The target was a MOSC domain-containing protein from Propionibacteriaceae, possibly just one domain of the full protein, and the binder was a 121-residue nanobody. Every structure described here, and every gain, loss or tie in binding, was a computational estimate rather than a measurement.

Target sequence: MVRLEHVCVVHEILPDAGRVGRTGIDKRPVDGPVEVGPLQVVGDTICDTTHHGGRFRAVYVVSDEDAAVVETLLTRTPGAPAFPVEVPARMREVPVGTSEASRERTPGVPDRTPPVGWMGENFRVSGVSMSEVLLGERWRIGDVEIAFTEPRVPCATFQRWVGEESWVRRFADLGHPGALAEVITPGTVRAGLPVEVVHRPAHGLSIGEAFRPAMPADKAAEFLATYAPADIQPDMLKKARAAVNRSPGA

Starting nanobody: QVQLVESGGGLVQAGGSLRLSCAASGFTFSEDSMYWYRQAPGKEREWVAAIDSDDSEPRYADSVKGRFTISRDNAKNTVYLQMNSLKPEDTAVYYCNVVVNGDGRRSKSYWGQGTQVTVSA

Folding the sequences together gives this model.
């Protein structure tokens, strides 16, 4: 069963070296109801107001299954930092004899799990890999309905946030990017709600396959035949067309 | 000090038209998306229409597509909802809404006081 485990909103707006100079990538779980508007989760922040978010990028969804795979890329040697200083309290439990100032686990065999929301996701789910979810698949969660539009493409901000070498390439190579969604029906969600899959498109093109450098051409063709161009996220439209054109020996 | 003030509601016969206005202040109007919602007696508030700040295609709930048009005038800091071919089921309090991307903070949702629309058979 797919379940909404956490809803995450911006914890702190951080400085960032990118063009805008700020980022809301550090998201953390909140208790209680969260409003999901037509173009964003309330509590998220669009730092580039002249830039997209927009219709197709209203919600970022990551599963616990995807996060576990991505976490294998993080440095886990003794004494190495696991993540920025605001580690969830449950991760700060101190072994007997350890100082309070070291709410991190003491080295020896240290194992610091990054906080939920660390990938910038709004929804953390369980019971599915987002790479198996289809482009255009529709989910209902409480009052809210969303439709998946594209894989999350890693960016320089994500690399700066994580602080691991070659992060963008290494993240992309794993193929567990999570998925962006548009909001079909706005409403309110809360942690613990079940996720209902209300539509699975017949084209069969998954988020994982759409994330590959080259989409499967047959599925890309069926995807293009399923939707009007205006209902397809522009980058996915371009990528799908490129896949079809390359396949027939054009 | 975000303020949203709706106006233009009233009583109208089925098949008629109304134009709602929402005057906005206290935020950078041209940078934020604007929304209309409505709430009928005894029902949950429901989304009606959205218009993005970048002039992208407006979006509508299925129940109002083809009948309602949202627009904005950034020079007047005003969003409009043109409602045509009104039906008794459109009877509701209509609310203007904005989600303001806060300076150094989480975004917050702000609501007007609402304007009553009543459509008689």
């Amino acid at each position: 069963m797919v379940r909404l485990e956490h809803v995450c909103v911006v914890h702190e707006i951080l400085p960032d070296a990118g063009r805008v100079g700020r980022t809301g990538i550090d998201k953390r779980p909140v208790d209680g109801p969260v409003e999901v508007g037509p173009l964003q989760v309330v509590g998220d922040t669009i730092c580039d107001t002249t830039h997209h978010g927009g219709r197709f990028r209203a919600v970022y969804v990551v599963s616990d299954e995807d996060a576990a795979v991505v976490e294998t890329l993080l440095t886990r040697t003794p004494g190495a930092p696991a993540f920025p200083v605001e580690v969830p309290a449950r991760m700060r439990e101190v072994p007997v004899g350890t100082s309070e100032a070291s709410r991190e686990r003491t080295p020896g065999v240290p194992d610091r799990t990054p906080p939920v929301g660390w990938m910038g996701e709004n929804f953390r789910v369980s019971g599915v890999s987002m790479s198996e979810v289809l482009l255009g698949e529709r989910w209902r969660i409480g009052d809210v309905e969303i439709a998946f539009t594209e894989p999350r493409v890693p960016c320089a901000t994500f690399q700066r946030w994580v602080g691991e070498e070659s992060w963008v390439r290494r993240f992309a190579d794993l193929g567990h990017p999570g998925a962006l969604a548009e909001v079909i029906t706005p409403g309110t969600v809360r942690a613990g709600l079940p996720v209902e899959v209300v539509h699975r498109p017949a084209h069969g093109l998954s988020i994982g396959e759409a994330f590959r450098p080259a989409m499967p051409a047959d599925k890309a063709a069926e995807f293009l035949a399923t939707y009007a161009p205006a209902d397809i996220q522009p980058d996915m439209l371009k990528k799908a067309r490129a896949a079809v054109n390359r396949s027939p020996g054009a | 000090q975000v303020q949203l003030v709706e106006s233009g509601g009233g009583l109208v016969q089925a098949g008629g038209s109304l134009r709602l206005s929402c005057a906005a202040s206290g935020f950078t109007f041209s940078e934020d998306s604007m929304y209309w919602y409505r709430q009928a007696p005894g029902k949950e508030r429901e989304w009606v229409a959205a218009i993005d700040s970048d002039d992208s295609e407006p979006r509508y709930a299925d129940s109002v597509k083809g009948r309602f048009t949202i627009s904005r005038d950034n020079a007047k800091n005003t969003v409009y909802l043109q409602m045509n071919s009104l039906k008794p089921e459109d009877t509701a309090v209509y609310y203007c809404n904005v989600v303001v991307n806060g300076d150094g903070r989480r975004s917050k949702s702000y609501w007007g006081q609402g304007t009553q629309v009543t459509v008689s058979a």

The site centred on a target loop running from Gly37 to Thr45, which offered hydrophobic side chains at Pro38, Leu39 and Val42, a polar amide at Gln40, and accessible backbone at Gly43 and Asp44. Around it lay the Val9 to Ile13 stretch, Glu35, Arg55 and Glu182. The starting nanobody covered Pro38 and Leu39 with CDR1, CDR2 and framework residues, and laid CDR3 along the rest of the loop. Residues are numbered sequentially along each chain, not by an antibody scheme.

Relative to the starting design, Asn101→Leu in CDR3 made the nanobody a much poorer predicted binder. Asn101 had hydrogen-bonded to the target's Gln40 and to the backbone of Ile46, while also resting against Ile46. Leucine is similar in size but has no polar group, so losing those bonds was a plausible cause, although the mutant could not be placed reliably on the target.

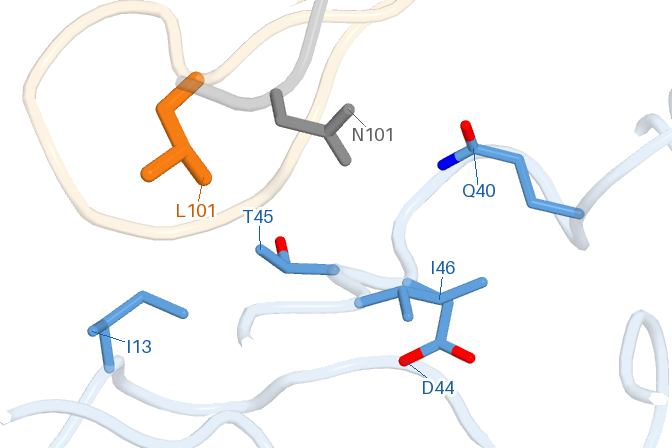
Asn101→Leu near Gln40, Thr45 and Ile46, with the old side chain in gray, the new one in orange and target residues in blue. Each close-up shows one of several predicted models, with close polar atoms joined by dashes; a bond that most other predictions lack is treated as absent in the text.

Combining Glu57→Asp, Asn101→Leu and Asp103→Glu reduced predicted affinity. In the starting nanobody, Glu57 of CDR2 had no stable partner, and Asp103 of CDR3 formed a salt bridge with the target's Arg22. Both acidic swaps preserved charge while altering reach. The binding mode was again uncertain, and the leucine could have accounted for the decline by itself.

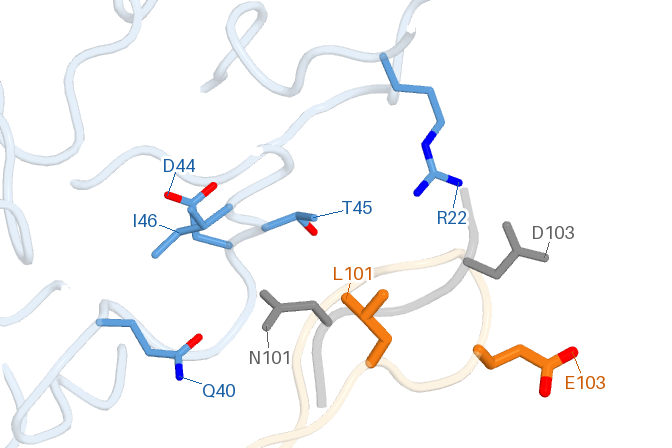
Asn101→Leu and Asp103→Glu, with the target's Arg22, Gln40 and Ile46.

Introducing Tyr35→Ala, Arg105→Tyr and Ser109→Tyr gave a decline in predicted binding. The ring of Tyr35 in CDR1 had lain against the target's Pro38 and Leu39, whereas alanine only grazed Pro38. In CDR3, Tyr105 kept the backbone hydrogen bond to target Thr45, and Tyr109 retained contact with Val42 but exchanged a hydrogen bond to Glu35 for packing against it. Uncovering the hydrophobic patch may have been costly, but the mutations were not separated.

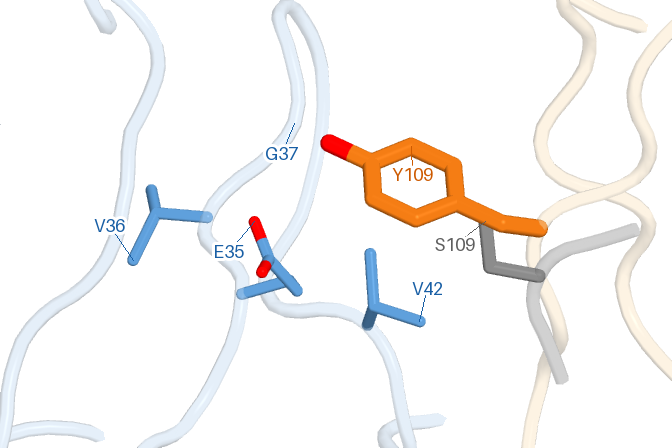
Ser109→Tyr beside the target's Glu35 and Val42.

Compared with the starting design, Ser107→Ala in CDR3 made a far weaker binder in the prediction. Ser107 had been knitted into the target loop, hydrogen-bonding through its side chain to Gln40 and the backbone of Gly43 and Asp44, and through its own backbone to Gly43, Asp44 and Thr45. Alanine lacks only the hydroxyl, yet no dependable complex emerged, suggesting that this small group anchored CDR3.

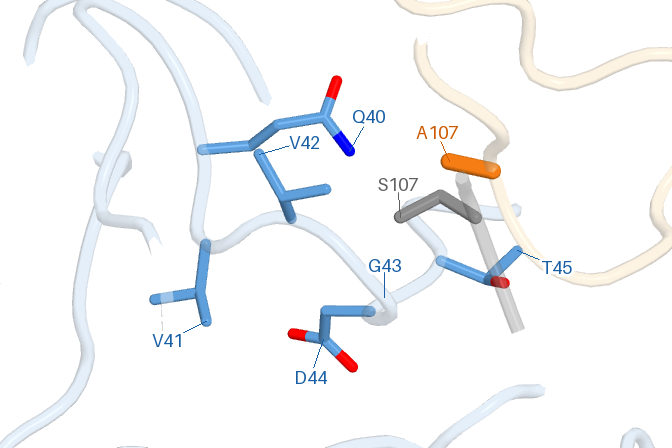
Ser107→Ala against the target loop from Gln40 to Thr45.

The Gly102→Leu substitution was roughly neutral with respect to predicted affinity. Gly102 in CDR3 had just brushed the target's Thr45, and leucine found no lasting contact. Elsewhere, the nanobody's Asn101 lost its hydrogen bond to Gln40 and gained one to Thr45, Asp103 lost its salt bridge to Arg22, and Asp52 no longer packed against Leu39. These shifts apparently balanced out, and the starting design remained the best so far.

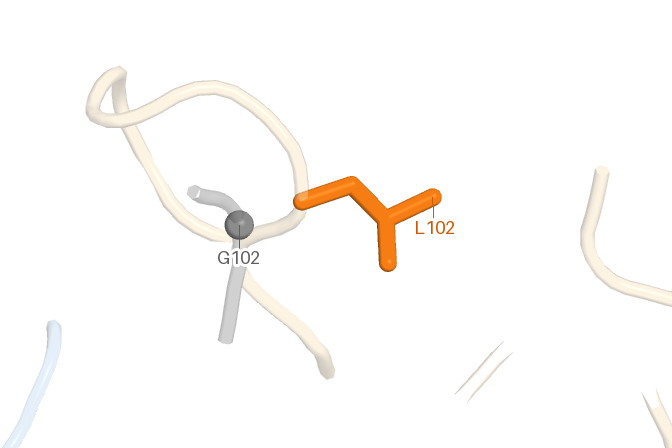
Gly102→Leu, with no target residue near enough to be drawn.

Making Asn101→Phe and Arg105→Val together produced a steep fall in predicted binding, with no trustworthy model of the complex. Arg105 had bonded to the target's Thr45 through its backbone, which valine could in principle also do. Phenylalanine could not replace the side-chain hydrogen bonds of Asn101, making it the likelier culprit, though not an isolated one.

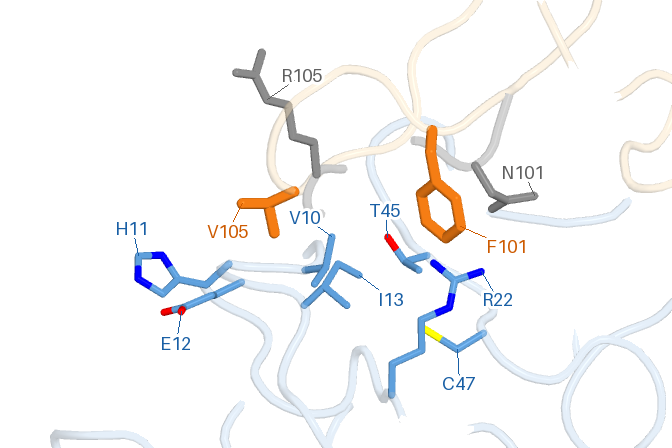
Asn101→Phe and Arg105→Val near the target's Val10 to Ile13, Arg22 and Thr45.

Relative to the starting design, Ser33→Asn with Gly102→Leu made the nanobody a better predicted binder. Ser33 in CDR1 had hardly reached the target's Leu39, but the longer asparagine packed against it and hydrogen-bonded to Gln40. The shifts seen with Leu102 alone recurred. In addition, the nanobody's Tyr35 gained a hydrogen bond to Gln40, and Gly104 formed a main-chain hydrogen bond with the backbone of target Ile13. Since Leu102 alone had been neutral, the gain pointed to Asn33, at least in this pairing. The double mutant became the best design so far.

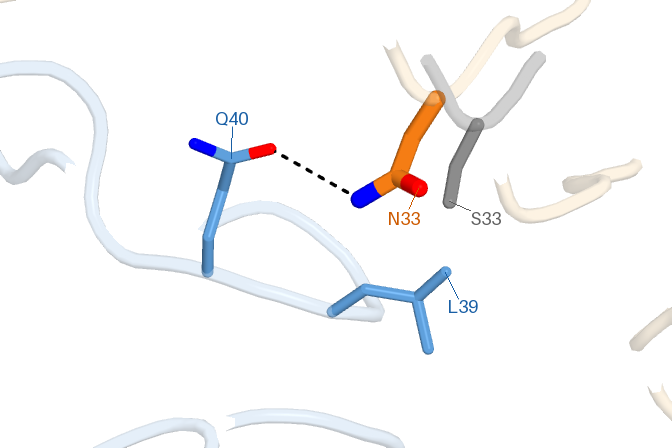
Ser33→Asn beside the target's Leu39 and Gln40.

On that background, the Glu57→Asp substitution enhanced predicted affinity. Glutamate had made no consistent contact, whereas aspartate formed a salt bridge with the target's Arg55. The nanobody's Arg59 lost its hydrogen bond to the backbone of Val183, but the new bridge seemed to outweigh that. Being shorter and less flexible, aspartate may have held the same charge in a better position. This mutation was kept, and its earlier appearance alongside Leu101 showed how a combination can hide a useful change.

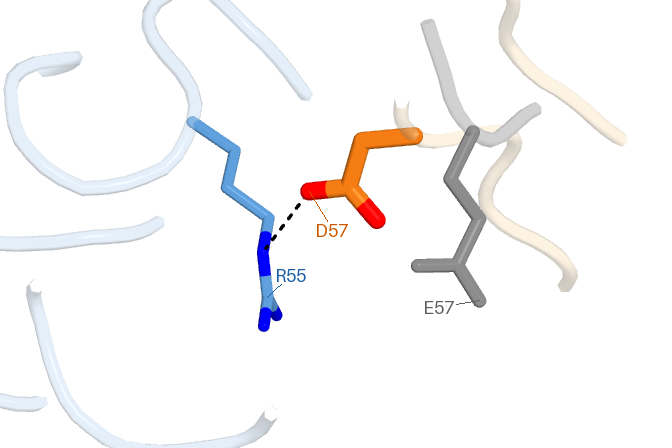
Glu57→Asp next to the target's Arg55.

Introducing Asn101→Leu into this updated design brought a large drop in predicted binding. By then, Asn101 was hydrogen-bonded to and nestled against the target's Thr45. Leucine packed against Ile13 instead, and the backbone bond between the nanobody's Gly104 and Ile13 disappeared. The new hydrophobic contact apparently could not make up for the polar ones that had positioned CDR3.

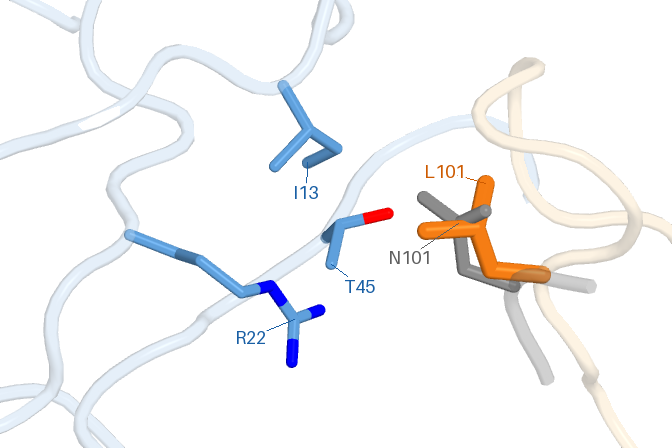
Asn101→Leu among the target's Ile13, Arg22 and Thr45.

Compared with the best design so far, Asp54→Ser, Arg105→Thr and Ser109→Gln together made a stronger predicted binder. Position 54 in CDR2 had no settled partner before or after, and position 105 continued to skim the target's Val10 to Ile13. Gln109 kept the serine's contact with Val42 and also packed against Glu35, while the nanobody's Arg106 lost a hydrogen bond to the backbone of Val10. The longer reach of glutamine may have helped, but the contacts did not clearly explain the gain. All three mutations were carried forward.

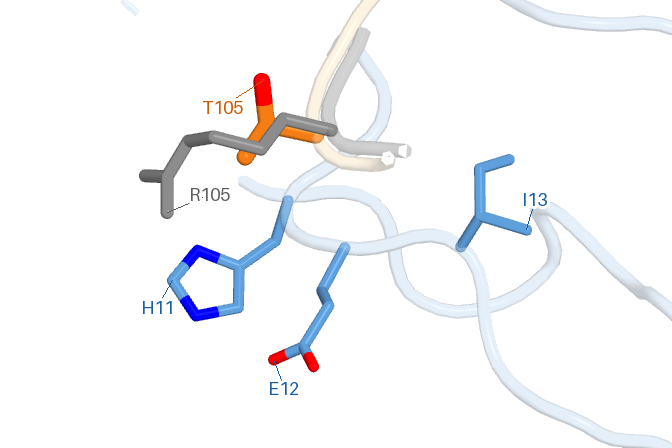
Arg105→Thr alongside the target's His11, Glu12 and Ile13.

The paired Arg59→Glu and Gly104→Asp substitutions sharply reduced predicted affinity and left the binding mode unresolved. Arg59 in CDR2 had packed against the target's Arg55, despite their like charges, and by this stage formed a salt bridge with Glu182. Glutamate might have suited Arg55 but would repel Glu182. Gly104 had brought the CDR3 backbone close to target Ile13, where an added side chain might not fit. Either mutation could have been responsible.

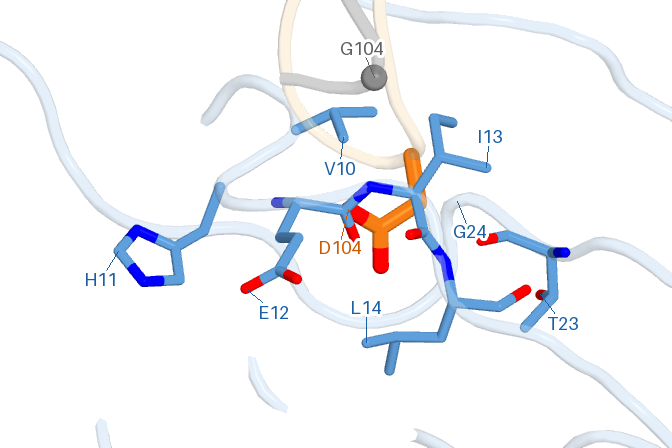
Gly104→Asp laid onto the earlier design's pose, near the target's Glu12, Ile13 and Leu14.

With Tyr35→Trp, Ala50→Met and Thr105→Ile, the result was a severe decline in predicted binding. The nanobody's Tyr35 and Ala50 had both sat against the target's Pro38 and Leu39, with the tyrosine also bonding to Gln40, while Thr105 made only glancing contact. Enlarging both residues over the same patch may have overfilled it, though the model was too uncertain to show this.

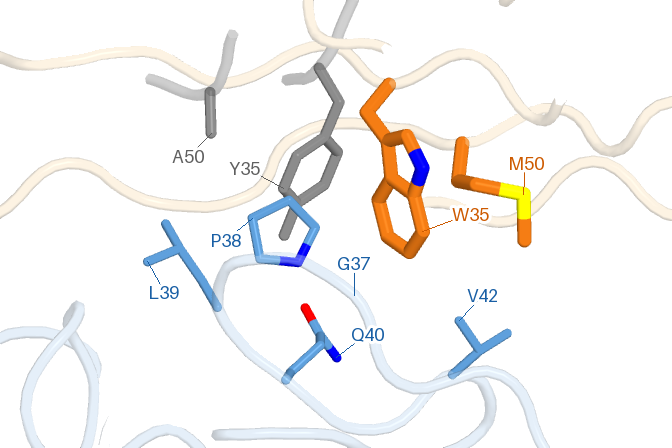
Tyr35→Trp and Ala50→Met facing the target's Pro38, Leu39 and Gln40.

Against the best design so far, Asn101→Tyr with Gly104→Tyr made a much poorer predicted binder, for which no convincing orientation was found. The original residues had hydrogen-bonded to the target's Thr45 and Ile13, respectively. Tyrosine can form hydrogen bonds too, but its hydroxyl sits at the end of a bulky ring, probably a poor match for such close approaches.

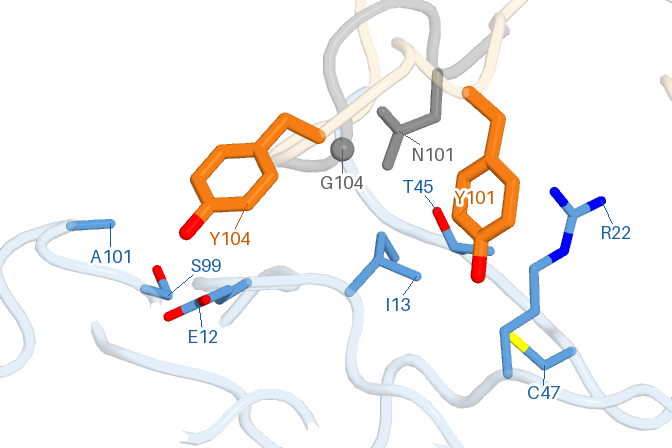
Asn101→Tyr and Gly104→Tyr near the target's Ile13, Arg22 and Thr45.

The Tyr35→Phe, Arg59→Glu and Arg106→Leu substitutions greatly reduced predicted affinity. They removed the hydroxyl that bonded to the target's Gln40, reversed the charge facing Glu182, and shortened a CDR3 side chain that had lain across Val9, Val10 and Gly43. With no reliable structure for the mutant, the blame could not be divided.

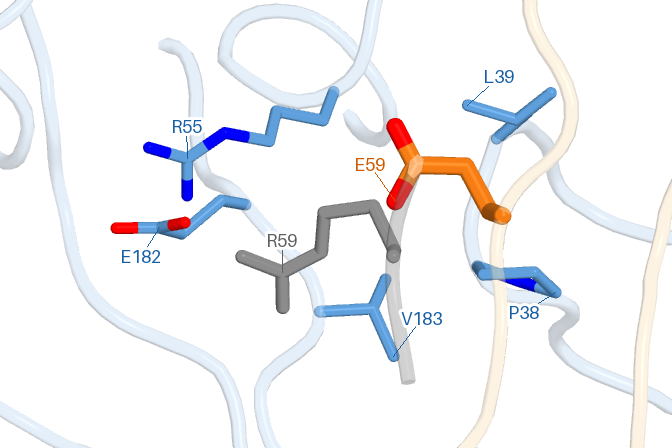
Arg59→Glu near the target's Arg55, Glu182 and Val183.

Introducing Asp52→Glu and Ser107→Gln led to a large loss of predicted binding, and the nanobody's placement became uncertain. Asp52 in CDR2 had only a marginal contact with the target's Leu39, whereas Ser107 was tucked against Gly43 and hydrogen-bonded to the backbone of Gly43 and Asp44. Glutamine is polar but considerably longer. Taken with the alanine mutant, this suggested that position 107 needed both a hydrogen-bonding group and a small size.

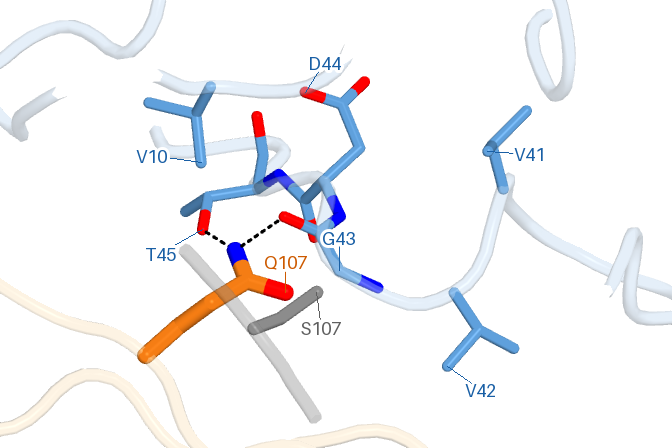
Ser107→Gln beside the target's Val42, Gly43 and Asp44.

Relative to the best design so far, Asp52→Ile with Lys108→Tyr made the nanobody a poorer predicted binder. Isoleucine packed against the target's Leu39, which aspartate had scarcely touched, and position 108 in CDR3 remained at the fringe of Val42. The contacts did not explain the decline, but added hydrophobic packing was clearly no guarantee of a gain.

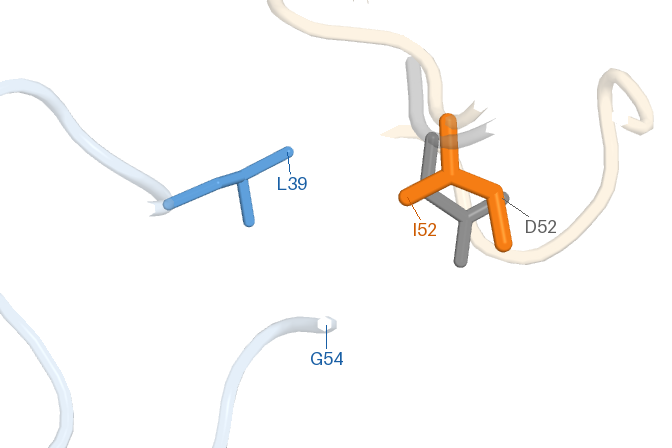
Asp52→Ile near the target's Leu39 and Gly54.

The best design overall carried Ser33→Asn, Asp54→Ser, Glu57→Asp, Gly102→Leu, Arg105→Thr and Ser109→Gln. It was predicted to bind far better than the starting nanobody, and its interface was modelled with confidence.

Final nanobody: QVQLVESGGGLVQAGGSLRLSCAASGFTFSEDNMYWYRQAPGKEREWVAAIDSSDSDPRYADSVKGRFTISRDNAKNTVYLQMNSLKPEDTAVYYCNVVVNLDGTRSKQYWGQGTQVTVSA

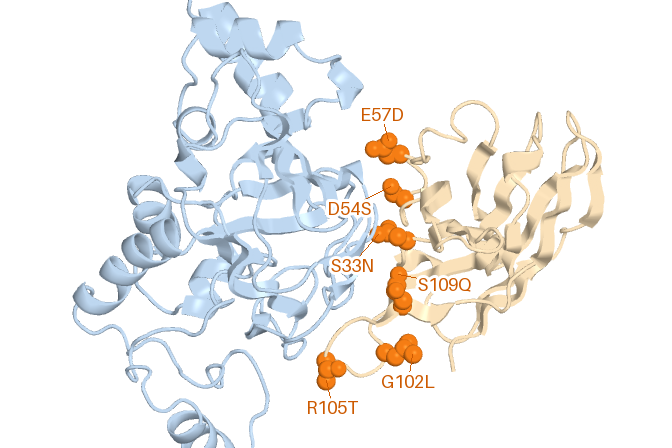
The final complex, with the target in pale blue, the nanobody in pale orange and the side chains that differ from the start as orange spheres.

The predictions favored a binder that covered the target's Pro38 and Leu39 snugly, using Tyr35, Trp47 and a small Ala50, with Asn33 and the Tyr35 hydroxyl supplying hydrogen bonds to Gln40. In CDR3, they favored compact polar residues: Asn101 against target Thr45, and Ser107 against the backbone of Gly43 and Asp44. Gly104 met the backbone of target Ile13, Val99 and Gln109 covered Val42, and Arg106 lay across Val9 and Val10. In CDR2, the preferred arrangement paired a short acid, Asp57, with target Arg55, and a base, Arg59, with Glu182.

The clearest things to avoid were a hydrophobic residue at nanobody position 101 and loss of the hydroxyl at 107. Replacing Tyr35, enlarging Ala50 or Gly104, lengthening Ser107 and reversing the charge of Arg59 were also disfavored, although those changes were seen only in combinations.